Biochemist: The target is a LysR-family helix-turn-helix regulatory protein from Thermoactinomycetaceae, possibly a single domain of it.

Its sequence is: MEIYQLRYFLTIVKCKNFTKAAKQLHITQPALSKQMKCLEEEMRQKLLLRTRKGVQLTPEGKLLKKHAETILMEVEKVNQYIKKESV

The starting nanobody is: QVQLQESGGGLVQAGGSLRLSCTYSGQNLFNSTIGWFRQAPGKERETVATIDLLVGVTQYADAVKGRFTISRDNAKDTVYLEMNSLKPEDTAVYYCASWRDNYDEPPKYNWGQGTQVTVSS

Structure prediction before any mutation:
Amino acid sequence: MEIYQLRYFLTIVKCKNFTKAAKQLHITQPALSKQMKCLEEEMRQKLLLRTRKGVQLTPEGKLLKKHAETILMEVEKVNQYIKKESV
Amino acid sequence: QVQLQESGGGLVQAGGSLRLSCTYSGQNLFNSTIGWFRQAPGKERETVATIDLLVGVTQYADAVKGRFTISRDNAKDTVYLEMNSLKPEDTAVYYCASWRDNYDEPPKYNWGQGTQVTVSS
Repeated sequence: MEIYQLRYFLTIVKCKNFTKAAKQLHITQPALSKQMKCLEEEMRQKLLLRTRKGVQLTPEGKLLKKHAETILMEVEKVNQYIKKESV
Repeated sequence: QVQLQESGGGLVQAGGSLRLSCTYSGQNLFNSTIGWFRQAPGKERETVATIDLLVGVTQYADAVKGRFTISRDNAKDTVYLEMNSLKPEDTAVYYCASWRDNYDEPPKYNWGQGTQVTVSS
């Protein structure tokens, strides 16, 4: 499980749309979809459901969203602390 | 407590540009969304633009797409709204707000004081 996969996952969740998320990430929609399939295979769980109303989270997807937000918050805190200290 | 302060409002001629700033402070802001809203006299408050502070997703109301840009400066804890090609219809009090994106619950907004933007013909 890679940090960039968590960023991709959360971007899809916030956009509620694979195509919009891919544009925001500056990658193709097939590349984004492939990375989410890789993440789901590693987790051995479905995380995202594509519906006519957009993207929905499975129960496992909701759990991942909560933890991914915490993980990315800690990454941002580390980046801010280190950048301030290196001035 | 999250604190929000808007600045940069004023009077501008139609076709002109203005940049609003929203400076925020408080704990645990990395997992927040910041948005600009506006309210004209006698109308409901409406969303203008939002930015997610964690992954940087932006969204815009249709009425402002291509004219307004929302951005952030994490070093200054500030979100900007760059407003170009302003129209008299953009005249309103502009509010900055923050909230957390809860999947199953409606958002709980923290509001700033508002800043007046007036666009003259």

Where does the binder sit?

Structural biologist: On a mostly helical surface. All structures and binding effects here are computed, not measured. Numbering sequentially along each chain, the binder's CDR2 places D52, V55 and V57 around target K14, and L54 against target E69, L72 and M73. CDR1's F30 lies along target M73 to Q80, while CDR3 reaches target K14, L57, K62 and K65.

Biochemist: What happens to binding in the binder's V57->S variant?

Structural biologist: It likely drops sharply. Valine rests against target T11, K14 and C15, and with serine no reliable pose emerges. A small polar side chain probably cannot replace that packing.

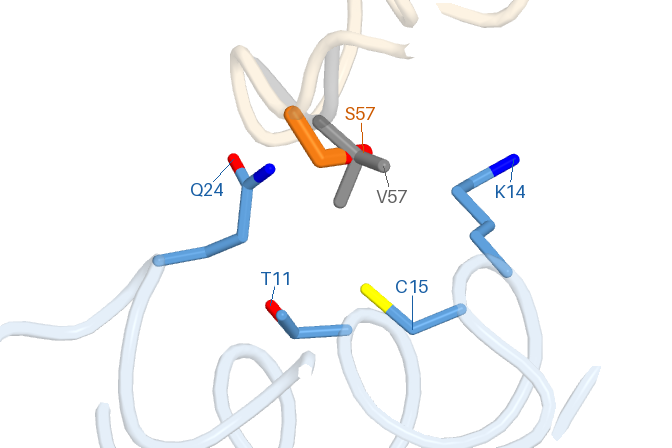
V57->S overlaid on the earlier pose, with the old side chain gray, the new one orange, and target T11, K14, C15 and Q24 blue. In every panel, a dashed line is a polar contact in that particular model; the text goes by what most predictions agree on, which may be fewer bonds.

Biochemist: Is L54->S/D104->Y an upgrade?

Structural biologist: No, a large predicted downgrade, with no dependable pose. It removes both the leucine against target E69, L72 and M73 and a salt bridge to target K62. Either loss could matter.

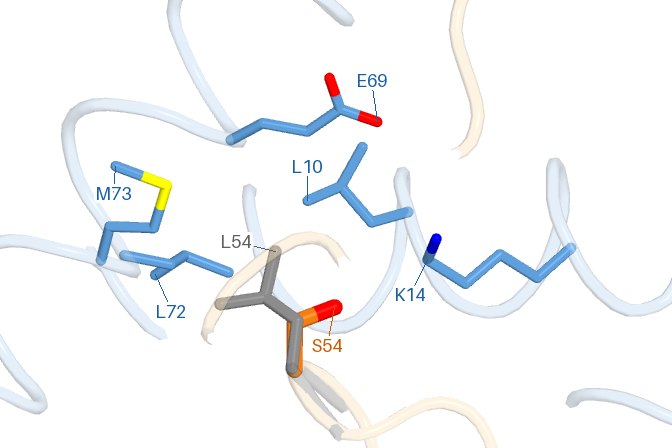
L54->S overlaid on the earlier pose, near target E69, L72 and M73.

Biochemist: Does L54->I/T58->E make a better binder?

Structural biologist: No, it's predicted to be about the same. Isoleucine keeps target E69 and L72 but loses M73, position 58 loses its backbone hydrogen bond to target Q24, and CDR1 packing thins. A similarly sized aliphatic residue seems tolerable at 54.

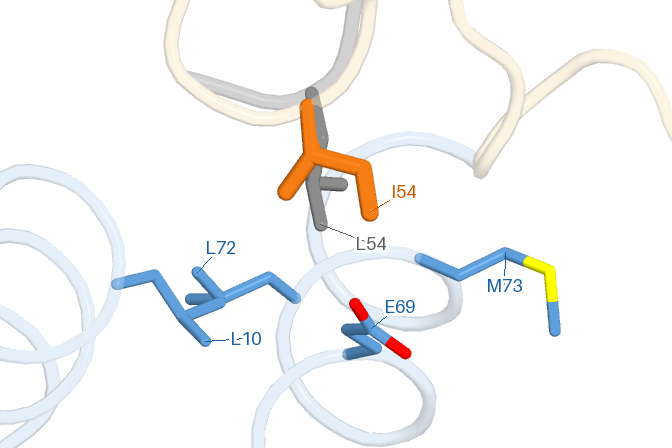
L54->I beside target L10, E69, L72 and M73.

Biochemist: Does V55->I/K108->E bind the target better?

Structural biologist: Yes, predicted binding goes up, and this becomes the current lead. Isoleucine touches target L10 and K14 as valine does, while binder T33 gains a hydrogen bond to K14 and binder V57 reaches target Q24. The extra carbon may improve the fit, but CDR3's 108 could contribute through charge, despite having no steady contact before or after.

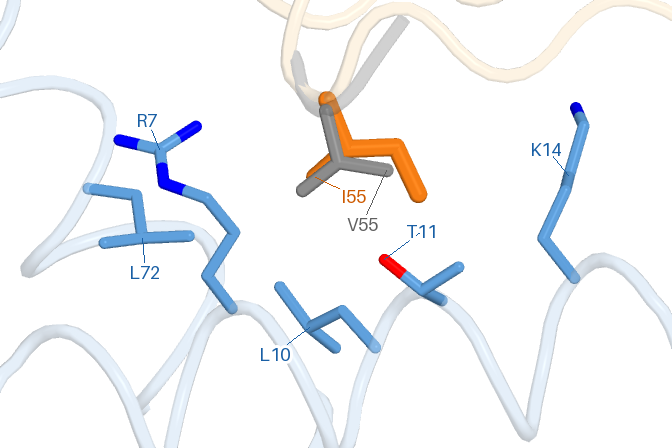
V55->I beside target L10, T11 and K14.

Biochemist: What does Y103->F do to affinity?

Structural biologist: It's expected to lower it. This CDR3 ring still meets target L57 and K62, but loses K65 and the hydrogen bond to L57's backbone. The hydroxyl plausibly holds the ring in place.

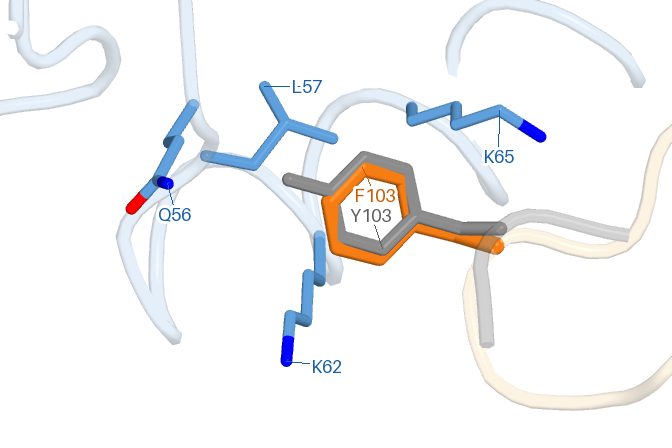
Y103->F beside target L57, K62 and K65.

Biochemist: Is D52->G/L54->F better, worse or equivalent?

Structural biologist: Far worse in the prediction, with uncertain placement. Glycine cannot keep the salt bridge to target K14, and phenylalanine may crowd leucine's spot by target L72 and M73.

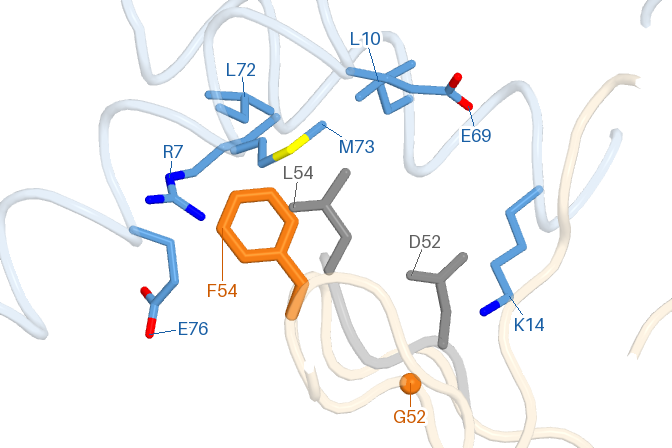
D52->G/L54->F near target K14, E69, L72 and M73.

Biochemist: What happens to binding with D52->A/I55->F?

Structural biologist: It likely falls steeply, and no convincing pose forms. The acid facing target K14 goes again, while a bulky ring replaces the isoleucine against target L10 and K14. Their effects can't be separated.

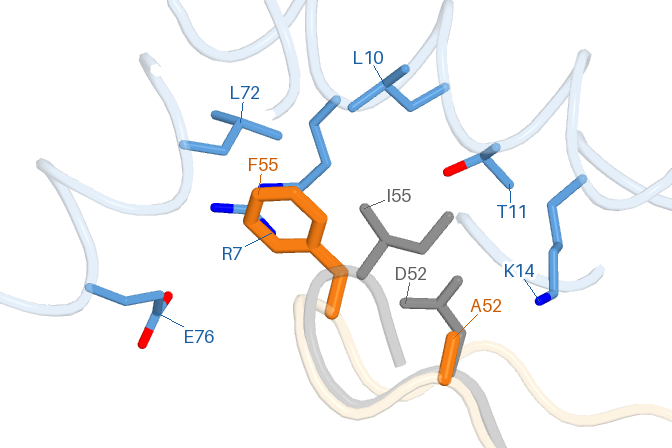
D52->A/I55->F overlaid on the earlier pose, near target L10, T11 and K14.

Biochemist: Is V57->L an upgrade over the current lead?

Structural biologist: No, a major computed downgrade. Leucine keeps target K14, C15 and Q24 but loses T11, and K14 loses its bonds to binder T33 and D101. Taken with serine, this suggests the site needs valine's compact, branched shape.

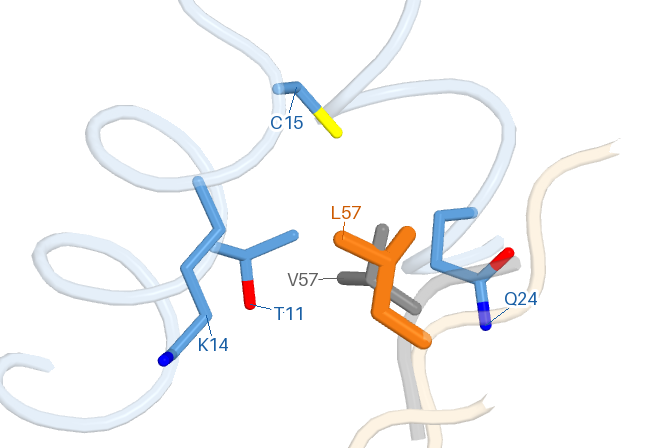
V57->L beside target T11, K14, C15 and Q24.

Biochemist: Does N31->V/L54->H make a better binder?

Structural biologist: No, a much worse one is predicted, without a settled pose. Both original residues touch target M73. Histidine's polar ring may suit that greasy patch poorly, though the CDR1 substitution could also hurt.

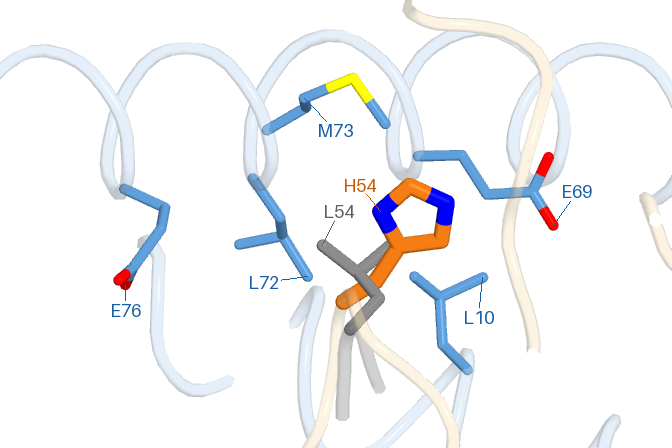
L54->H beside target E69, L72 and M73.

Biochemist: Does G56->N/Y103->Q improve binding?

Structural biologist: No, modelled binding stays about level, so neither is kept. Position 56 grazes target Q24 either way. Glutamine gives up tyrosine's hydrogen bond and only brushes target V13, L57, K62 and K65. The contacts don't explain why this pair is tolerated when phenylalanine isn't.

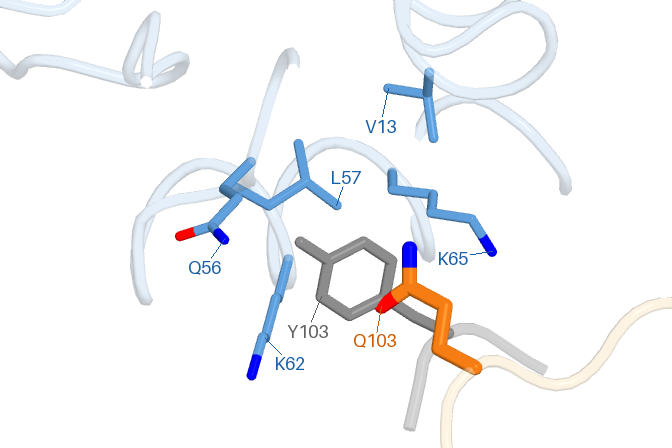
Y103->Q beside target V13, L57, K62 and K65.

Biochemist: What does L54->G/Y103->D do to affinity?

Structural biologist: It lowers predicted affinity greatly. Glycine abandons target E69, L72 and M73, and binder F30 shifts toward the vacated patch. Aspartate trades tyrosine's packing and hydrogen bond for a salt bridge to target K65, apparently too little compensation.

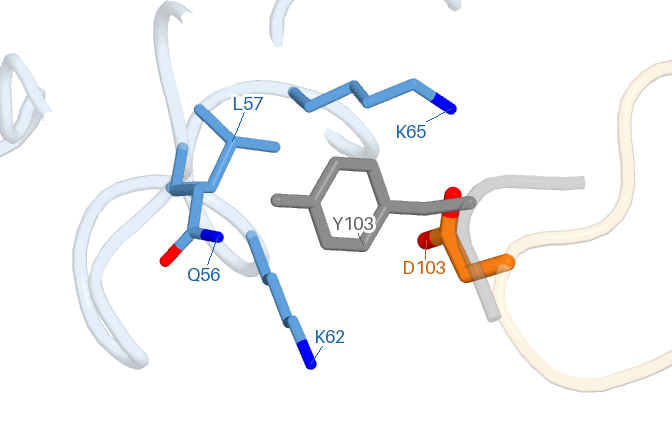
Y103->D beside target L57, K62 and K65.

Biochemist: Evaluate L54->Y: better, worse or equivalent?

Structural biologist: Much worse by prediction, with no trustworthy pose. This step isolates position 54, suggesting that the surface of target E69, L72 and M73 accommodates a medium aliphatic chain far better than a large ring.

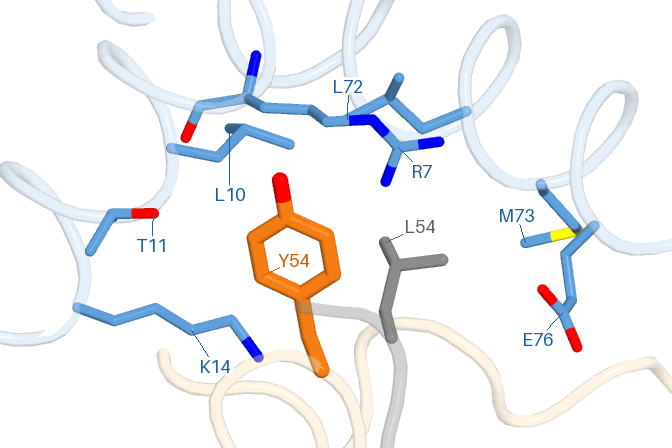
L54->Y near target L10, L72, M73 and E76.

Biochemist: What happens to binding with S32->L/N102->D?

Structural biologist: It likely goes up, and both substitutions join the current lead. Neither CDR1's 32 nor CDR3's 102 steadily touches the target before or after, though binder F30 gains packing against target M73. Loop shape or attraction to the target's lysines might help, but the contacts don't settle it.

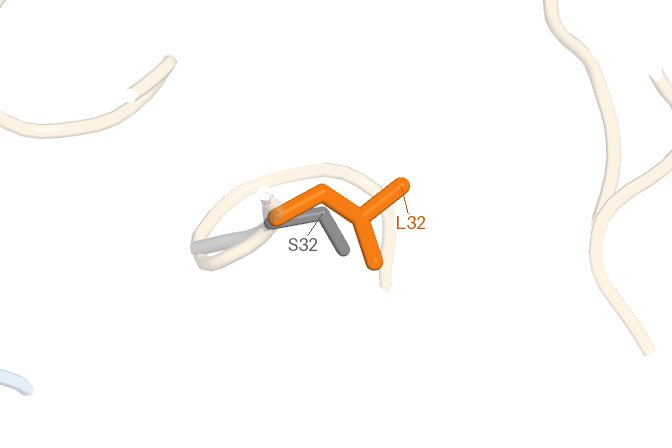
S32->L, with no target residue close enough to draw.

Biochemist: Is L54->W/D101->Y an upgrade?

Structural biologist: No, a severe predicted downgrade, with the pose unresolved. Tryptophan is probably too big for leucine's place by target L72, and tyrosine removes an acid that pairs with target K14.

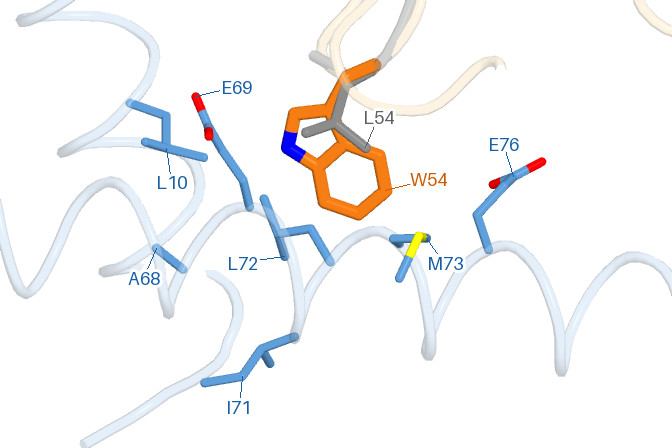
L54->W overlaid on the earlier pose, near target E69, L72 and M73.

Biochemist: Does T33->D make a better binder?

Structural biologist: Yes, it's predicted to, and it is carried forward. This CDR1 position's hydrogen bond to target K14 becomes a salt bridge. Alongside binder D52 and D101, the new carboxylate probably holds the lysine's positive charge more firmly than a neutral hydroxyl can.

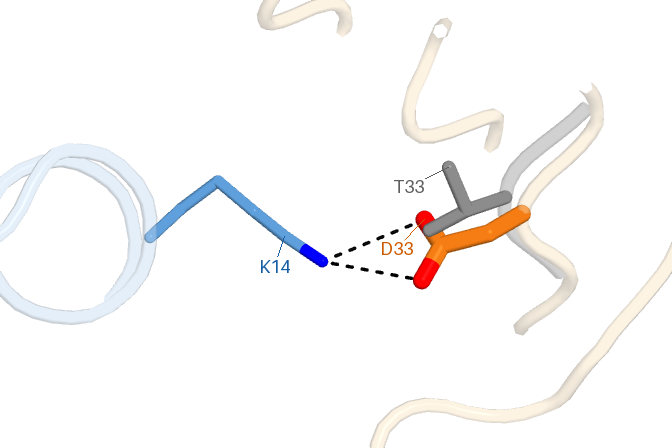
T33->D beside target K14.

Biochemist: Does D33->E/Y103->I bind better?

Structural biologist: No, it's expected to bind far worse. Glutamate keeps the bridge to target K14. Isoleucine retains target K62 and K65 but loses V13 and L57, hydrogen bond included, and binder F30 leaves target Q80. Lost packing may matter, but given glutamine's tolerance at 103, so may the longer acid.

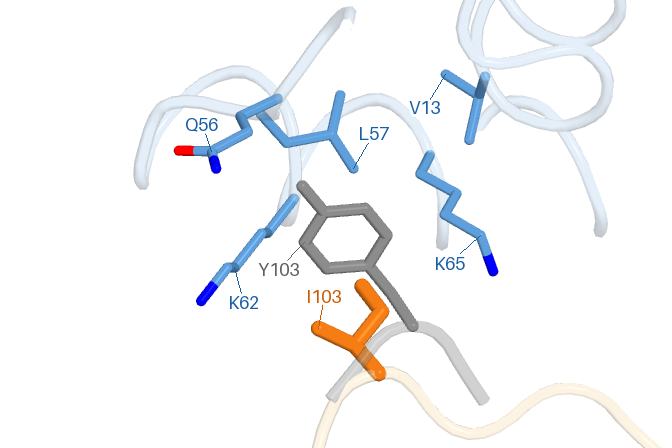
Y103->I beside target V13, L57, K62 and K65.

Biochemist: What does D52->F/V57->L do to affinity?

Structural biologist: It cuts computed affinity sharply. Phenylalanine leans on target K14 without a salt bridge, and leucine loses target T11 and C15. A new hydrogen bond from binder N74 to target E76 doesn't rescue it. Since V57->L hurts alone, phenylalanine's share is unclear.

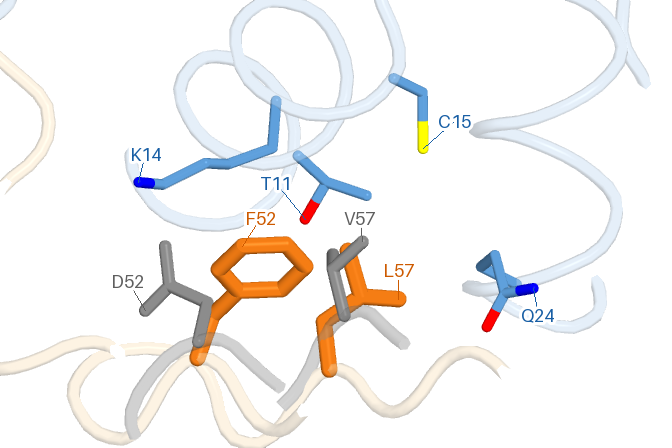
D52->F/V57->L beside target T11, K14, C15 and Q24.

Biochemist: Which design comes out best?

Structural biologist: The one carrying S32->L/T33->D/V55->I/N102->D/K108->E, with a confidently modelled interface and far better predicted binding than the start.

Its sequence is: QVQLQESGGGLVQAGGSLRLSCTYSGQNLFNLDIGWFRQAPGKERETVATIDLLIGVTQYADAVKGRFTISRDNAKDTVYLEMNSLKPEDTAVYYCASWRDDYDEPPEYNWGQGTQVTVSS

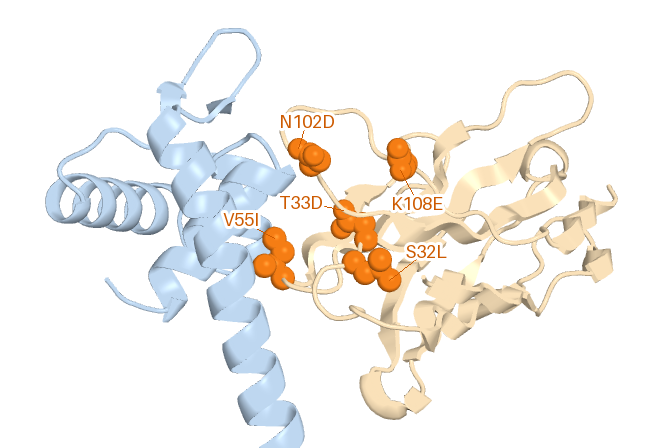
The final complex, with the target pale blue, the binder pale orange, and side chains changed from the start as orange spheres.

Biochemist: So what does this target want from a binder?

Structural biologist: The predictions favor aspartates at binder 33, 52 and 101 around target K14, flanked by closely fitted aliphatic residues: leucine or perhaps isoleucine at 54, isoleucine at 55 and valine at 57. Binder F30 covers the target's M73 helix, Y103 bonds to target L57's backbone, and D104 pairs with target K62. The gains with binder I55, E108, L32 and D102 come only in pairs, so individual credit is uncertain.

The predictions disfavor rings or tiny residues at binder 54, serine or leucine at 57, and phenylalanine at 103. Every variant lacking an acid at 52 or 101 also fares badly, though always alongside another substitution.